User: The target is a bacterial DUF86 domain-containing protein: MEKLSECLTKLEPLKTKSFDDFEQDPYLRDIVERNLEVAAQCCIDIANRVISIEDLEKPEDYYSAFITLGQAGILPLKFARSFAGIAGFRNILVHEYIQIDWHEVYRNLHRLDDFYHFADCIKAWMKK
The starting antibody Fv is: VH: QVQLQESGPGLVKPSQTLSLTCSFSGFSFTAPYIKLGWIRQPSGKGLEWLAYIHPNDIKQYNPSLKSRLTISKDTSKNQVSLKITSVTAADTAVYFCARLRVYSFDYWGQGTLVTVSS VL: DIQMTQSTSSLSASVGDRVTITCRASQRIDYYVAWYQQKPGKAVKLLIYYAETLESGVPSRFSGSGSGTDYTLTISSLQQEDFATYFCQQYDDNRYTFGQGTKLEIK
Where do they meet?

Advisor: On a mostly helical surface including E12, K15, K78, F79 and the stretch from Y106 to D120. Binder residues are marked HC or LC (heavy or light chain), numbered sequentially along each; unmarked residues are the target's. All structures and binding effects here are computed, not measured.

User: Suppose HC H to D at position 54 and HC Q to F at position 60 are introduced. What happens?

Advisor: Predicted binding improves, making this the working design. HC Q60 only grazes K15 and T16, whereas phenylalanine packs against K15 and H110. That may outweigh placing HC D54 near the like-charged E12.

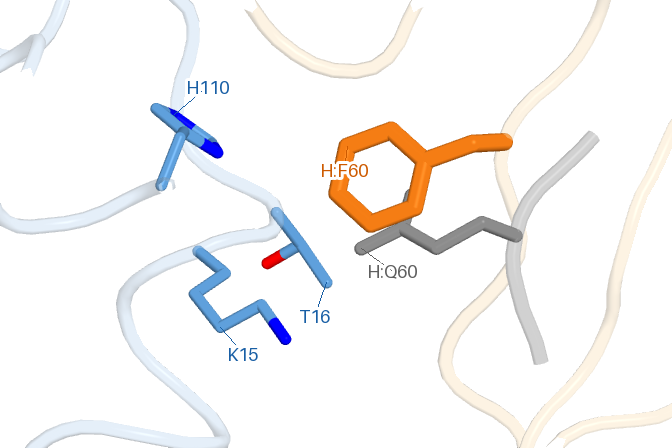
HC Q to F at position 60, old side chain gray and new orange, with target K15, T16 and H110 blue. The close-ups each come from a single predicted structure, whose polar contacts are dashed; the discussion ignores those that don't recur across predictions.

User: Is HC Y to V at position 103 with LC Y to T at position 91 harmful or helpful?

Advisor: Very harmful, by prediction. The tyrosines hydrogen-bond to the backbone of H110, R111 and D114, which shorter side chains probably cannot reach. The variant cannot be placed reliably, so its contacts are unknown.

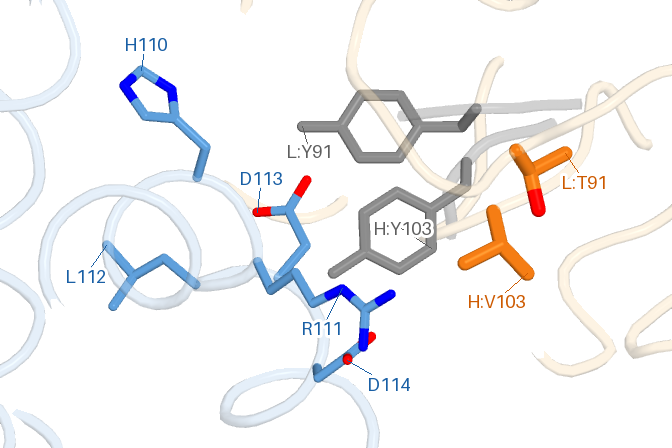
HC Y to V at position 103 and LC Y to T at position 91, with H110 through D114.

User: Tell me what LC Y to F at position 31 and LC N to G at position 94 do to affinity.

Advisor: They leave predicted affinity about unchanged and are not kept. LC F31 retains K78 but loses S82, and glycine gives up a hydrogen bond to H110, apparently at little net cost.

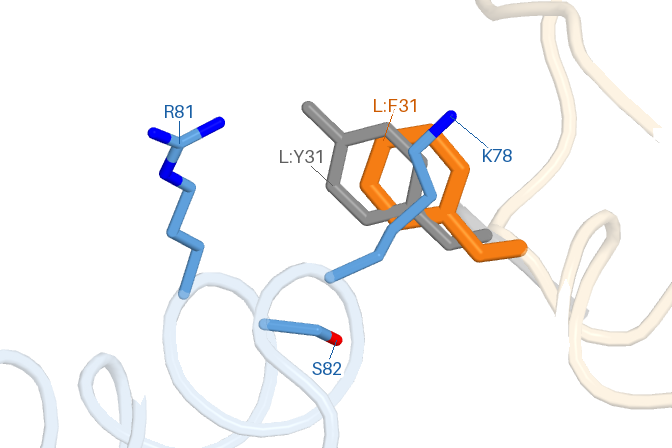
LC Y to F at position 31, with K78, R81 and S82.

User: Do HC D to R at position 54 and LC D to S at position 93 strengthen the hold?

Advisor: No, modelled binding weakens. Arginine forms a salt bridge with D113 but approaches the positive K15, and HC F60 loses H110. Serine, like the aspartate it replaces, only skims the target.

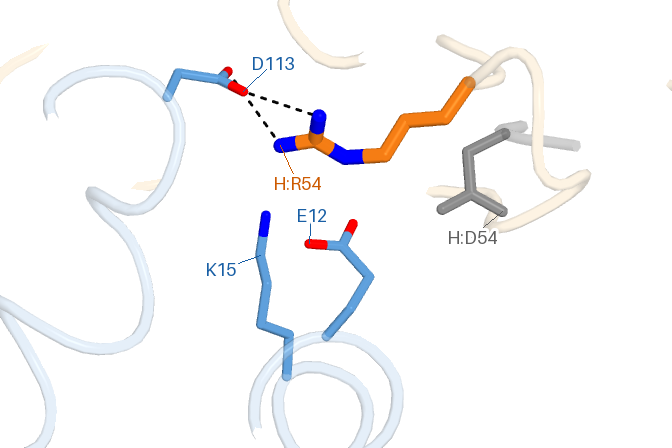
HC D to R at position 54, with E12, K15 and D113.

User: Is the variant with HC D to I at position 54 and HC F to I at position 60 stronger or weaker than the working design?

Advisor: Weaker, as computed. The like-charge pairing with E12 disappears, but HC I60 packs against K15 and T16 instead of K15 and H110, and HC P32 loses E12.

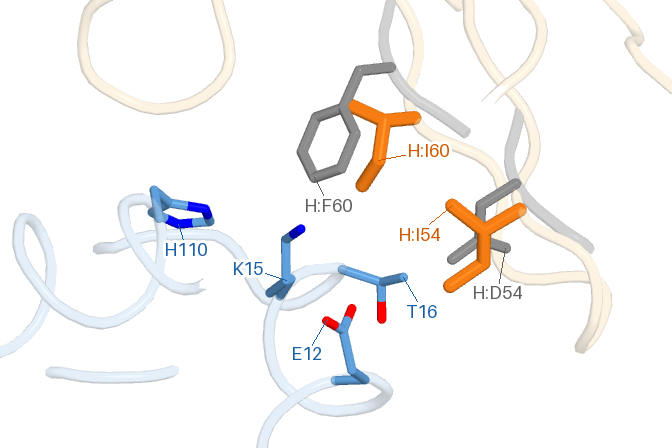
HC F to I at position 60 and D to I at position 54, with E12, K15, T16 and H110.

User: Suppose HC V to A at position 102 and LC Y to F at position 31 go in. What follows?

Advisor: Little change is predicted, so neither is kept. Alanine loses valine's contact with H117, while LC F31 keeps K78 and S82 and adds F79, possibly compensating.

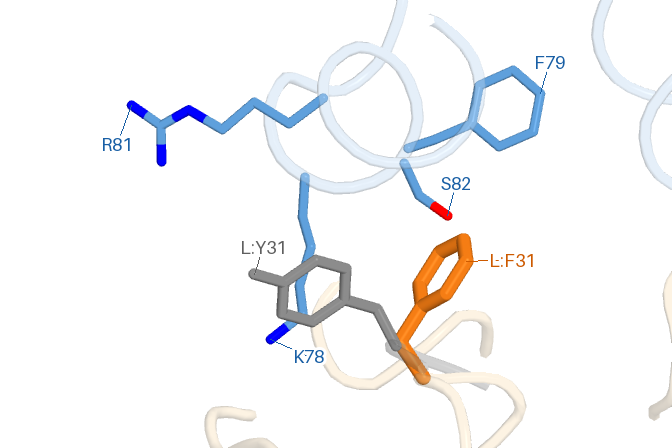
LC Y to F at position 31, with K78, F79, R81 and S82.

User: Does HC V to Y at position 102 with LC Y to D at position 31 harm or help?

Advisor: It is predicted to help, and becomes the working design. HC Y102 keeps H117, reaches Y116 and hydrogen-bonds to D120. LC D31 trades contact with S82 for a salt bridge to K78. Either mutation could supply the gain.

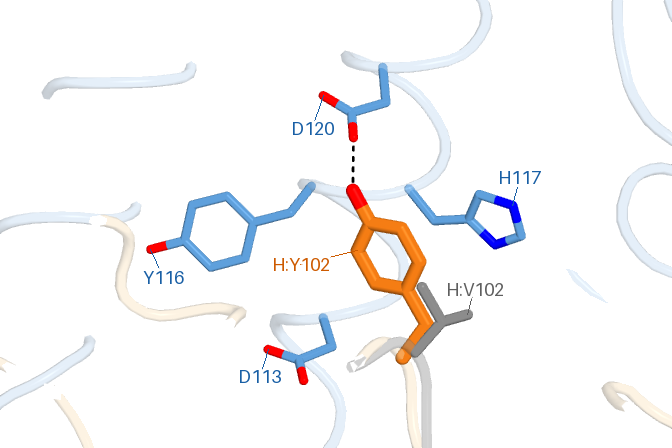
HC V to Y at position 102, with D113, Y116, H117 and D120.

User: What do HC Y to K at position 33 and LC Y to S at position 50 do to affinity?

Advisor: Expected affinity stays roughly level, and the working design stands. Lysine keeps Y116 and adds a salt bridge to D120, though near the positive K123. Serine loses the ring's packing against F79, so gains and losses may cancel.

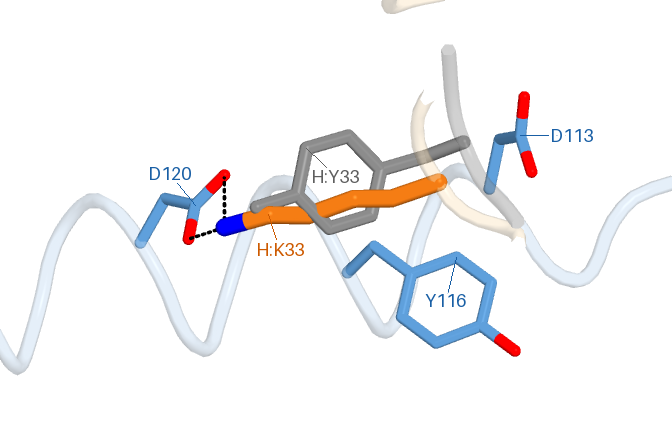
HC Y to K at position 33, with D113, Y116 and D120.

User: Do HC K to Y at position 35 and LC E to D at position 52 strengthen binding?

Advisor: No, predicted binding gets weaker. HC Y35 hydrogen-bonds to K15 and D113, perhaps a poor exchange for lysine's salt bridge with D113. Either acid at LC position 52 lies against K78.

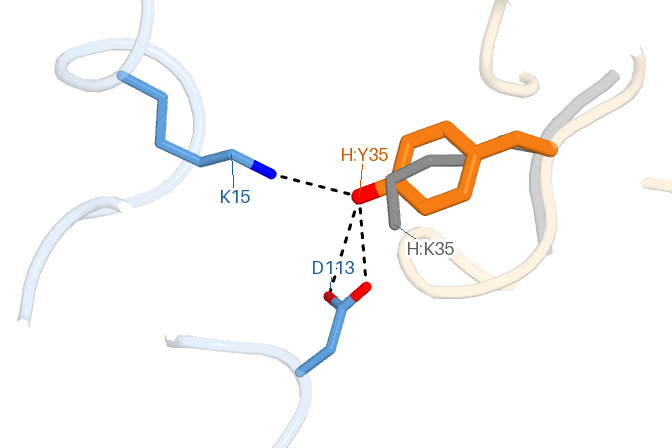
HC K to Y at position 35, with K15 and D113.

User: Is the variant with LC D to S at position 93 and LC N to T at position 94 stronger or weaker?

Advisor: Weaker, in the prediction. Serine again makes only glancing contact, and threonine rests against H110 without asparagine's hydrogen bond. Glycine loses that bond in a neutral variant, so the contacts don't fully explain this.

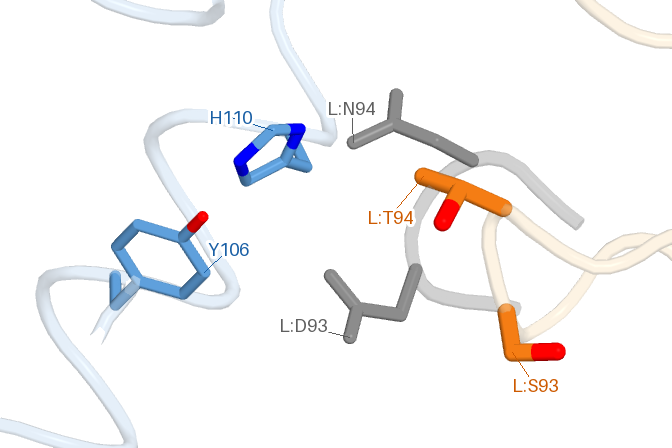
LC N to T at position 94 and D to S at position 93, with Y106 and H110.

User: Suppose the binder takes LC Y to E at position 50 and LC T to W at position 53. What happens?

Advisor: Binding is expected to weaken. Glutamate hydrogen-bonds to H117 and tryptophan packs more fully against P76, but these apparently fail to replace the aromatic contact with F79.

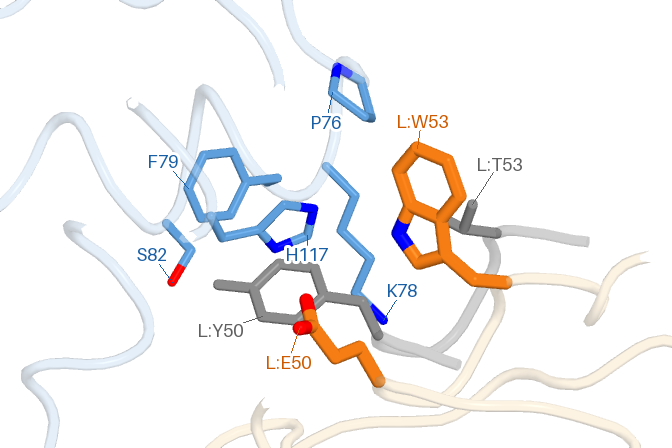
LC Y to E at position 50 and T to W at position 53, with P76, K78, F79, S82 and H117.

User: Is HC P to D at position 32 with LC N to G at position 94 harmful or helpful?

Advisor: Severely harmful, as modelled. Proline packs against E12 and Y116, whereas aspartate finds no stable contact, and glycine loses the H110 hydrogen bond. The glycine also appears in a neutral variant, so suspicion falls on HC D32, without proof.

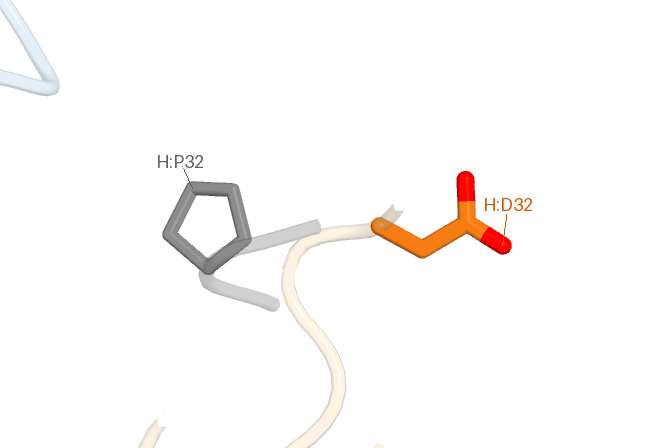
HC P to D at position 32, the old binder overlaid on the new pose, with no target residue near enough to draw.

User: Tell me what LC Y to F at position 50 and LC D to L at position 93 do to affinity.

Advisor: They raise predicted affinity, and both join the working design. LC F50 keeps F79 and adds K78 and S82. Where aspartate only brushes the surface, leucine settles against Y106, R107 and H110. Both patches seem to welcome nonpolar packing.

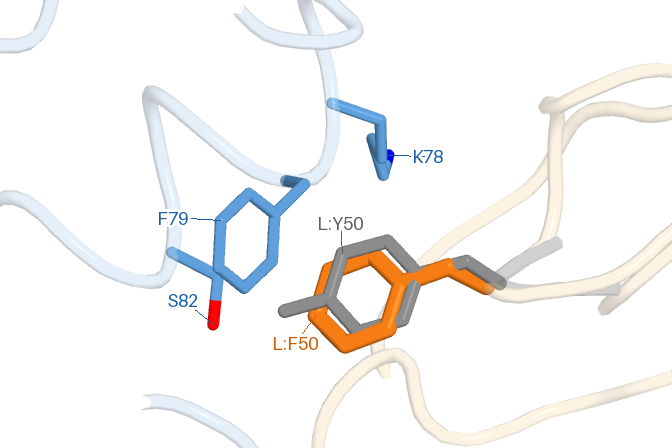
LC Y to F at position 50, with K78, F79 and S82.

User: Do HC P to I at position 32 and LC F to L at position 50 tighten the hold?

Advisor: No, computed binding weakens. Isoleucine preserves proline's contacts with E12 and Y116, but leucine only grazes K78 and F79 and loses S82, suggesting that a flat ring fits better.

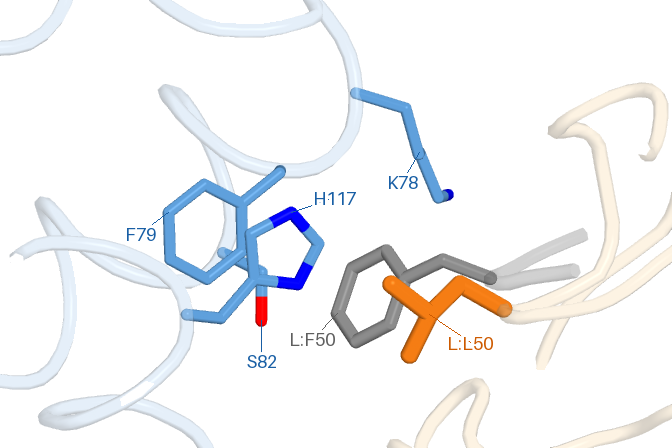
LC F to L at position 50, with K78, F79, S82 and H117.

User: Is the variant with HC D to K at position 54 and HC Y to T at position 102 stronger or weaker?

Advisor: Far weaker, by prediction. Lysine forms a salt bridge with E12 but sits near K15. Threonine keeps only D113, losing tyrosine's contacts with Y116, H117 and D120, a plausible source of the drop.

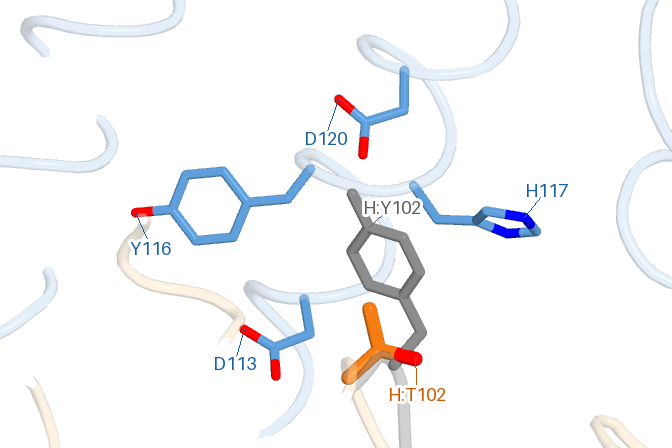
HC Y to T at position 102, with D113, Y116, H117 and D120.

User: Which design ranks best overall?

Advisor: The one carrying HC D54, HC F60, HC Y102, LC D31, LC F50 and LC L93. It has a confidently modelled interface and is predicted to bind far better than the start: VH: QVQLQESGPGLVKPSQTLSLTCSFSGFSFTAPYIKLGWIRQPSGKGLEWLAYIDPNDIKFYNPSLKSRLTISKDTSKNQVSLKITSVTAADTAVYFCARLRYYSFDYWGQGTLVTVSS VL: DIQMTQSTSSLSASVGDRVTITCRASQRIDDYVAWYQQKPGKAVKLLIYFAETLESGVPSRFSGSGSGTDYTLTISSLQQEDFATYFCQQYDLNRYTFGQGTKLEIK

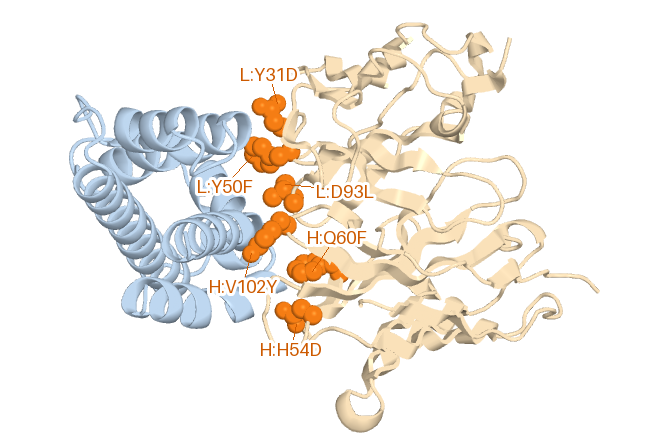
The final complex, target pale blue and binder pale orange, with side chains that differ from the start as orange spheres.

User: What does this target want from a binder?

Advisor: Mutations come in pairs, so individual roles are inferred. The predictions favor tyrosines that pack or hydrogen-bond along H110 to D120, as HC Y102, HC Y103 and LC Y91 do. Around them they favor nonpolar packing: LC F50 on F79, HC F60 on K15, LC L93 on Y106, and HC P32 on E12 and Y116. They also favor opposite charges, with HC K35 facing D113 and LC D31 facing K78.

They argue against shrinking the central tyrosines, removing the ring at LC position 50 or putting an acid at HC position 32. Every variant replacing HC D54 also fares worse, even with a new salt bridge, so a charge pair should be judged together with its neighbours and any packing lost.